User: A tryptophan sits in a loop at this binding site, near an exposed strand edge. The target is a nitrile hydratase accessory protein from Geodermatophilaceae, possibly just one domain of it.

Target: MPADQSLSFEPWMSAALAAALRDVGCPADMAVELAGRARLEPLGDPGTPDEWTLLLLGHGVGVGVPVEREEWEQAVWSLAENVAADNAEAHDRAARGEAGWVPLWALPNRPQRRG

Starting minibinder: LAYLFYYLDAEEWSAEEAAALEAEARRAARRRGADLVKFTYDEERGQLVTVFQVRDRHMADALVDDMDDAVDRVRRAR

Structure prediction before any mutation:
């Protein structure tokens, strides 16, 4: 494996994200589950590894925020705020009878493989 | 929200099919006012990875639908 595997989302980063999610109102079990689906993914071309995304994976898709090298904590908070905004929007729509709108990170698993 | 990643299992896709999907992804980005910032094949995962820069959740939702439709079109064209 390449040496840059150390840029994988670390357990301490996952814990920081779970804590941020709880602080913005996610239930504790949701915060742990979502933080466990987080990834650090390169955004730019090979050879520009400073362009990273803190990504929250759903099945077949991911949503993310940019990470500058020295601002990973800001990215954790930005992602947590986005999840909170999505959850609030989903709740508000459901209260209005618009239950067909689903948070992006909870999008249905898309078929990934066709025989 | 700044980025949408779309993952497609594509180890059985030809170069022509991948190029067609990339063209579809560029059209989808233009249609929705988003930027296509990455289109690449991840050999370790066997997946085509498409990344859009998005301004909001509604744009991301629309792009997911567009990409699902594009994949279907490419598959039908063989």
């Amino acid at each position: 494996m390449p040496a840059d595997q150390s840029l994988s989302f670390e357990p301490w980063m996952s814990a920081a994200l779970a804590a941020a999610l709880r602080d913005v109102g996610c239930p504790a079990d949701m915060a742990v589950e979502l933080a466990g689906r987080a990834r650090l993914e390169p955004l730019g071309d090979p050879g520009t590894p400073d362009e990273w995304t803190l990504l929250l994976l759903g099945h077949g898709v991911g949503v993310g925020v940019p990470v500058e090298r020295e601002e990973w904590e800001q990215a954790v908070w930005s992602l947590a705020e986005n999840v909170a905004a999505d959850n609030a929007e989903a709740h508000d729509r459901a209260a209005r009878g618009e239950a067909g709108w689903v948070p992006l990170w909870a999008l249905p698993n898309r078929p990934q493989r066709r025989g | 929200l700044a980025y949408l990643f779309y993952y497609l299992d594509a180890e059985e896709w030809s170069a022509e099919e991948a190029a067609a999907l990339e063209a579809e992804a560029r059209r989808a980005a233009r249609r929705r006012g988003a930027d296509l910032v990455k289109f690449t094949y991840d050999e370790e995962r066997g997946q085509l990875v498409t990344v859009f820069q998005v301004r909001d959740r509604h744009m991301a939702d629309a792009l997911v639908d567009d990409m699902d439709d594009a994949v279907d079109r490419v598959r039908r064209a063989r």

How do they fit together?

Reply: Every structure and binding effect described here is computed, with nothing measured. The binder's first strand pairs with the target's backbone at G60, G62 and G64. Its second helix meets that tryptophan, W101, along with target D86 and R110. Each step mutates the template, meaning the best design so far, and is compared with it.

User: What does F5Y do?

Reply: It ranks better and becomes the template. On the first strand, either ring rests against target E41, T53, L55 and G62. Tyrosine adds a hydrogen bond to T53, so its hydroxyl may suit this partly polar patch, at least in this template.

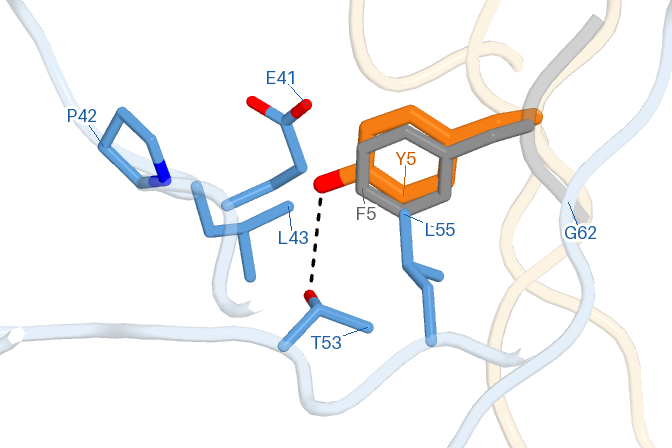
F5Y, with the old side chain gray, the new one orange, and target residues including E41, T53 and L55 blue. Each close-up shows one of several predicted models, with close polar atoms joined by dashes; the text goes by what most predictions agree on, which may be fewer bonds.

User: And V37R, on the second strand?

Reply: This mutation is predicted to boost binding and is carried forward. Valine hardly reaches target L43, whereas arginine lies against it and forms a salt bridge with target E51. A polar side chain may fit better beside that acid.

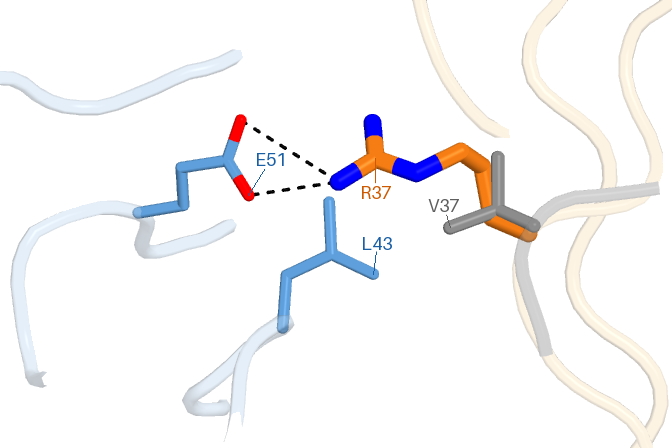
V37R beside target L43 and E51.

User: What about Y6M?

Reply: It scores below the template and is dropped. This first-strand tyrosine only grazes target G60, V61 and R110, and methionine grazes the first two. Elsewhere, binder Y7 loses target V61 and binder D61 loses its hydrogen bond to W101, although binder Y5 gains one to target P42. The ring may help position its neighbours.

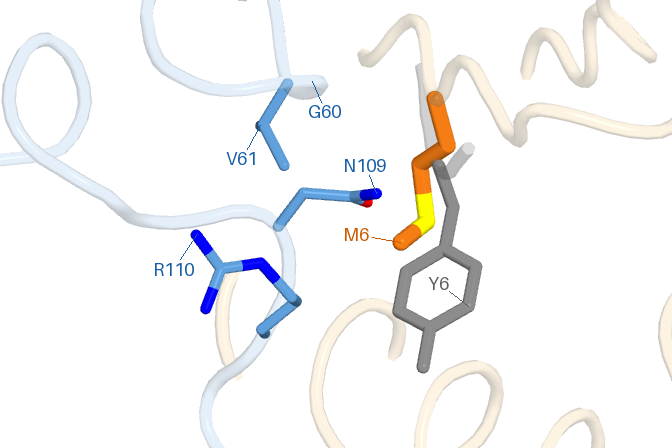
Y6M near target G60, V61 and R110.

User: How does A2L+D61R fare?

Reply: The pair is expected to give a stronger binder, and both join the template. On the first strand, L2 packs against target N82, giving up alanine's contact with target P66 and backbone bond to G64. Binder L1 loses contacts while Y3 and Y6 gain some. On the second helix, R61 trades aspartate's hydrogen bond to target W101 for packing against it, and bonds to the backbone of target V102. Arginine often sits well on aromatic rings, but neither mutation can be credited alone.

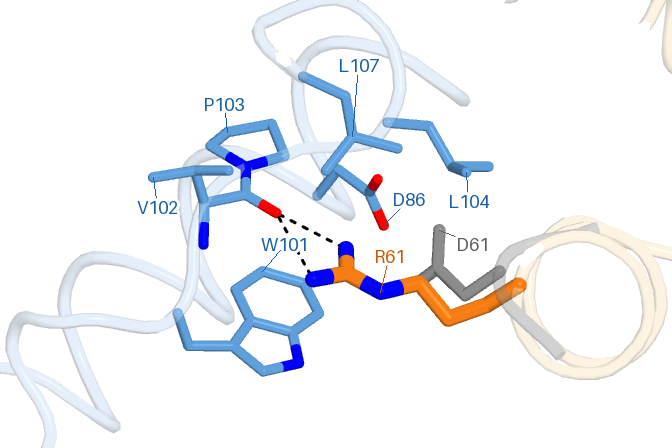
D61R with target W101, V102, P103 and L104.

User: What happens with W13Y?

Reply: The ranking hardly moves, so W13 stays. Neither aromatic side chain makes a lasting contact with the target from this binder loop.

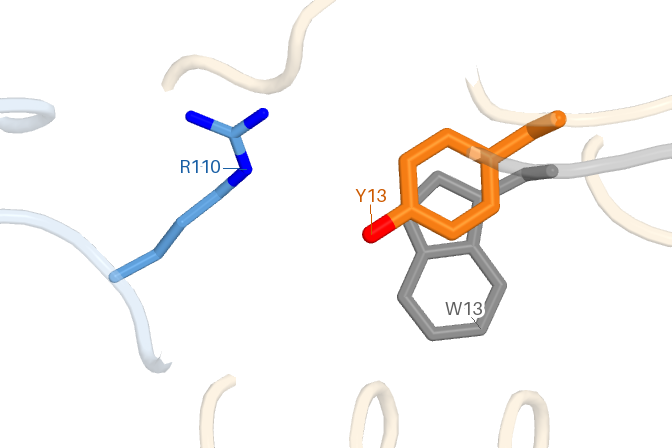
W13Y with target R110.

User: And R57K, on the second helix?

Reply: It ranks worse, and the template keeps arginine. R57 touches target A85 and forms salt bridges with D86 and E89. Lysine retains both bridges and adds a hydrogen bond to the A85 backbone, so the contacts do not explain the drop. Positive charge alone seems insufficient here.

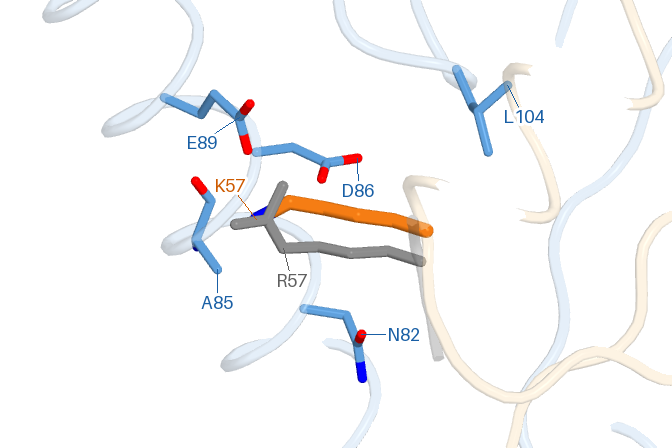
R57K facing target A85, D86 and E89.

User: What comes of Y5H+R61Q?

Reply: This step is predicted to diminish binding and is set aside. The smaller H5 keeps the strand pairing and target L55 but loses T53. Q61 touches target L104 in place of W101 and V102. Binder L2 and Y3 also lose packing. Either shorter side chain could be responsible, or both.

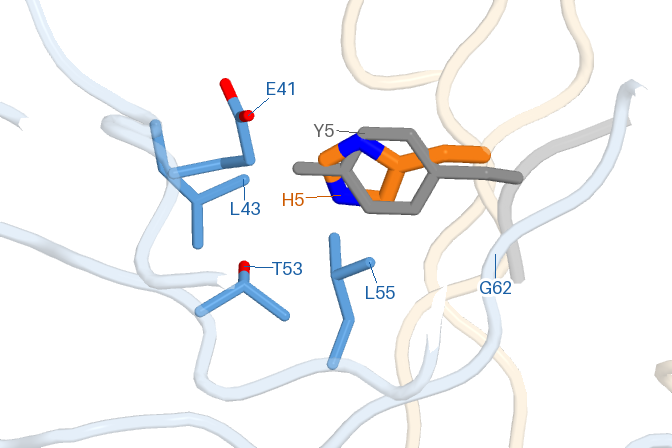
Y5H among target T53, L55 and G62.

User: How about D68E+R75Y, both on the second helix?

Reply: It scores level with the template and is not adopted. The longer E68 keeps the salt bridge to target R110 and adds one to R113. Y75 only brushes R113, giving up arginine's hydrogen bond to the target's P111 backbone and its contact with Q112. The effects may cancel, or both may be small.

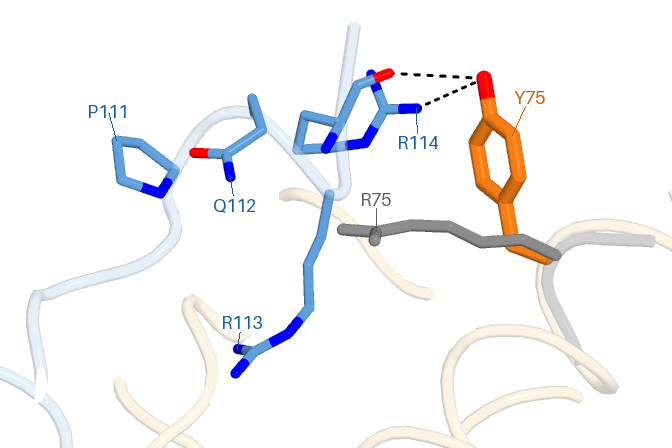
R75Y near target P111, Q112 and R113.

User: And R75M by itself?

Reply: Predicted binding is about the same, and R75 remains. Methionine loses target P111 and Q112 without finding another partner, which suggests those loop contacts contribute little.

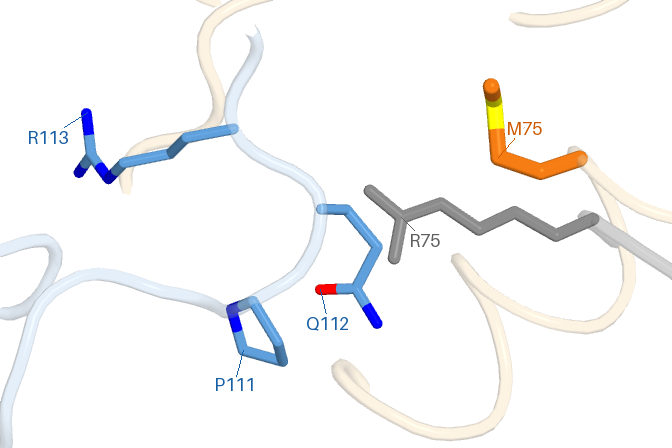
R75M with target P111, Q112 and R113.

User: What does R37N do?

Reply: It ranks alongside the template, which keeps R37. Asparagine loses the salt bridge to target E51 and most of the contact with L43. The bridge therefore looks dispensable in this template. The earlier gain may owe more to replacing valine with something polar.

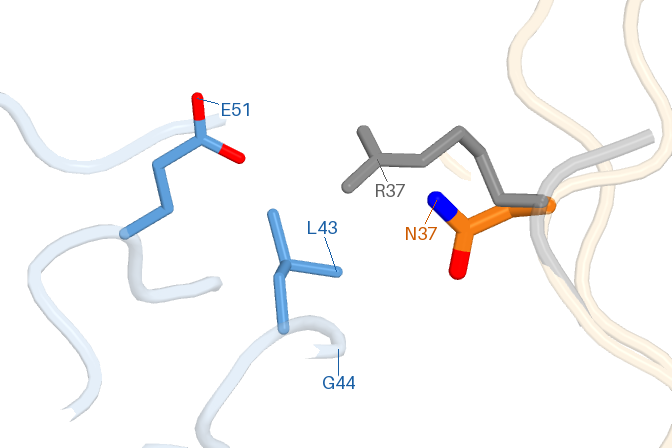
R37N beside target L43, G44 and E51.

User: What about R78K, at the binder's C-terminus?

Reply: No real change in binding is expected, and the template stands. Arginine sits near the like charge of target R113, while lysine has no settled contact. Any repulsion relieved at this chain end is probably minor.

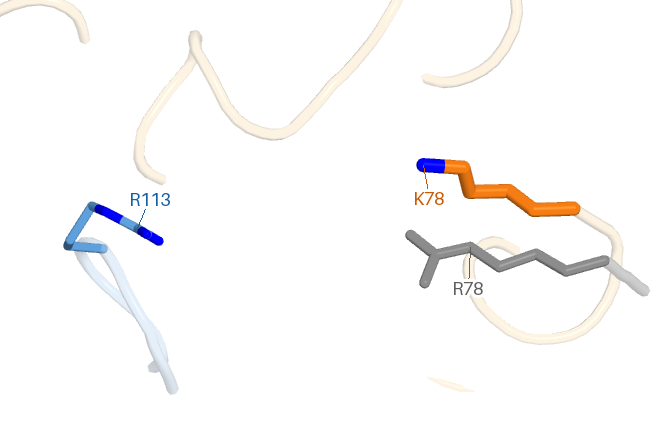
R78K with target R113.

User: And L1R, at the N-terminus?

Reply: The two designs score about equally, so L1 stays. Leucine skims target V65 and P66, whereas arginine packs against P66 and forms a salt bridge with target E51. A flexible terminus exposed to water may gain little from such pairing.

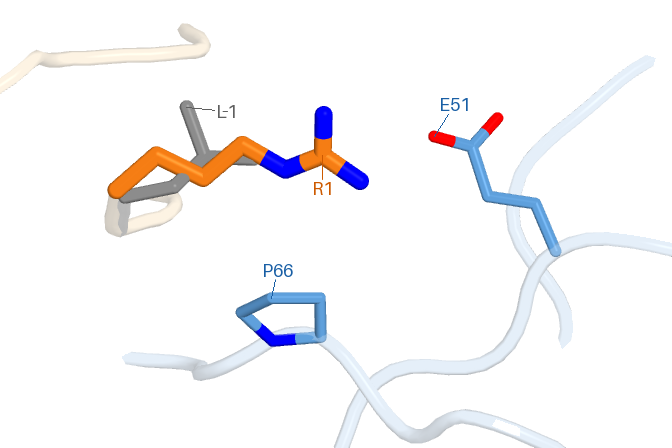
L1R near target E51 and P66.

User: How does L4N+Y7L turn out?

Reply: It ranks far worse and is discarded. On the first strand, N4 grazes target V61 and G62 just as leucine does. L7 keeps the backbone bond to target G60 and swaps packing on V61 for L57. These modest shifts do not explain so large a fall. Asparagine may destabilize the binder's strand, or the lost ring may matter, but this step cannot separate them.

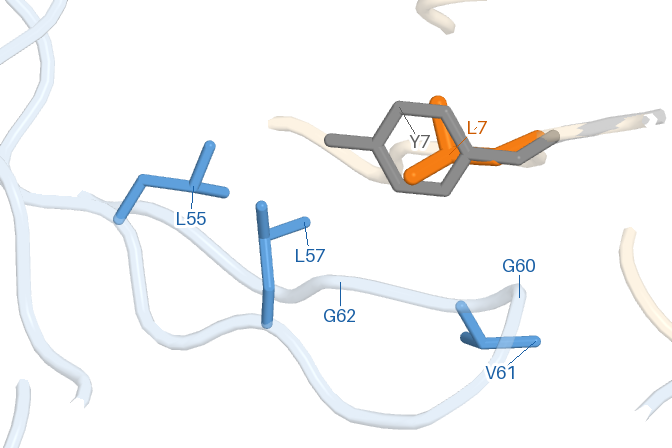
Y7L with target L57, G60 and V61.

User: What happens with R57V+R75D?

Reply: This is expected to be a weaker binder, and neither mutation is kept. V57 lies against target N82, A85 and D86 but cannot form the salt bridges to D86 and E89. D75 exchanges target P111 and Q112 for R113. Since position 75 tolerates methionine and position 57 suffers even with lysine, R57V is the likelier cause, though it is not isolated.

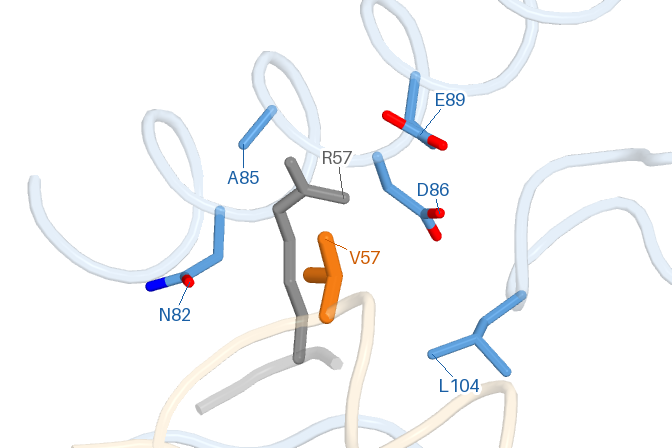
R57V facing target N82, A85, D86 and E89.

User: What does Y5F do in this template?

Reply: It scores about the same, and Y5 is retained. Phenylalanine keeps target L55 and G62 and touches E41 instead of T53. Tyrosine's earlier hydrogen bond to T53 is already absent from this template, which may be why removing the hydroxyl costs so little.

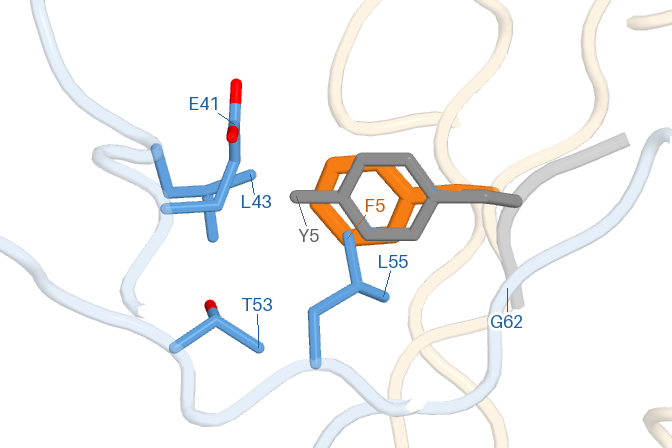
Y5F among target E41, T53, L55 and G62.

User: And Y3D+A60M?

Reply: It scores far below the template and is rejected. On the first strand, Y3 spreads across target L43, T53, G64, V65 and P66. Aspartate keeps the strand pairing and hydrogen-bonds to T53, but loses the nonpolar L43, V65 and P66. On the second helix, M60 packs against target V63 and L104, where alanine scarcely reaches L104. Placing a charge on a greasy patch in place of a ring is a plausible cause, though crowding by methionine cannot be excluded.

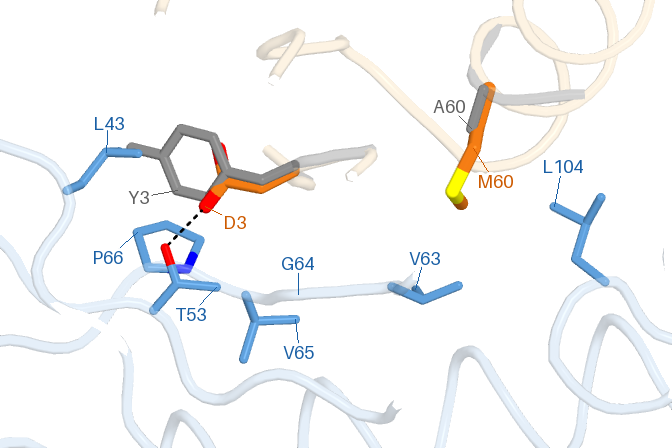
Y3D+A60M with target L43, T53, V63, V65, P66 and L104.

User: Which design is best overall?

Reply: The one carrying A2L+F5Y+V37R+D61R. It ranks far better than the start, and its interface is predicted with confidence.

Final design: LLYLYYYLDAEEWSAEEAAALEAEARRAARRRGADLRKFTYDEERGQLVTVFQVRDRHMARALVDDMDDAVDRVRRAR

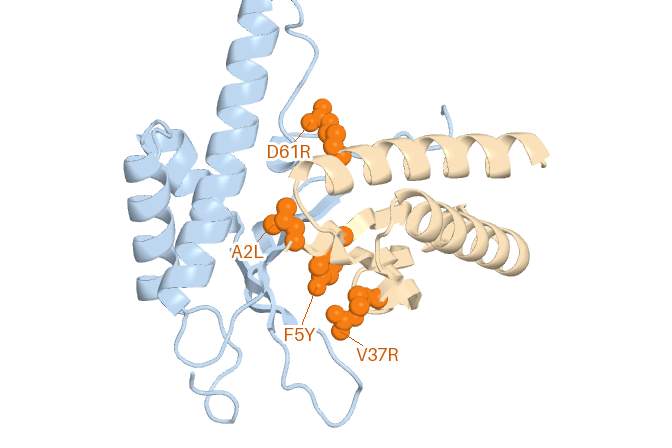
The final complex, with the target pale blue, the binder pale orange, and side chains that differ from the start as orange spheres.

User: So what does this target want from a binder?

Reply: The predictions favor a strand paired with target G60, G62 and G64 and lined with aromatic side chains: Y3 over target L43, V65 and P66, tyrosine or phenylalanine at position 5 against target L55, and tyrosine at 6. L4 and Y7 are worth keeping, though the evidence for them, as for Y3, comes from paired mutations.

On the binder's helix, they favor R57 facing target D86 and E89. R61 against target W101 is favored in combination with binder L2. Binder position 37 accepts arginine or asparagine, while 1, 13, 75 and 78 tolerate the replacements tried.

The predictions argue against smaller polar residues along the pairing strand and against replacing R57, even with lysine. Extra salt bridges at the edge of the site bring no dependable gain in predicted binding.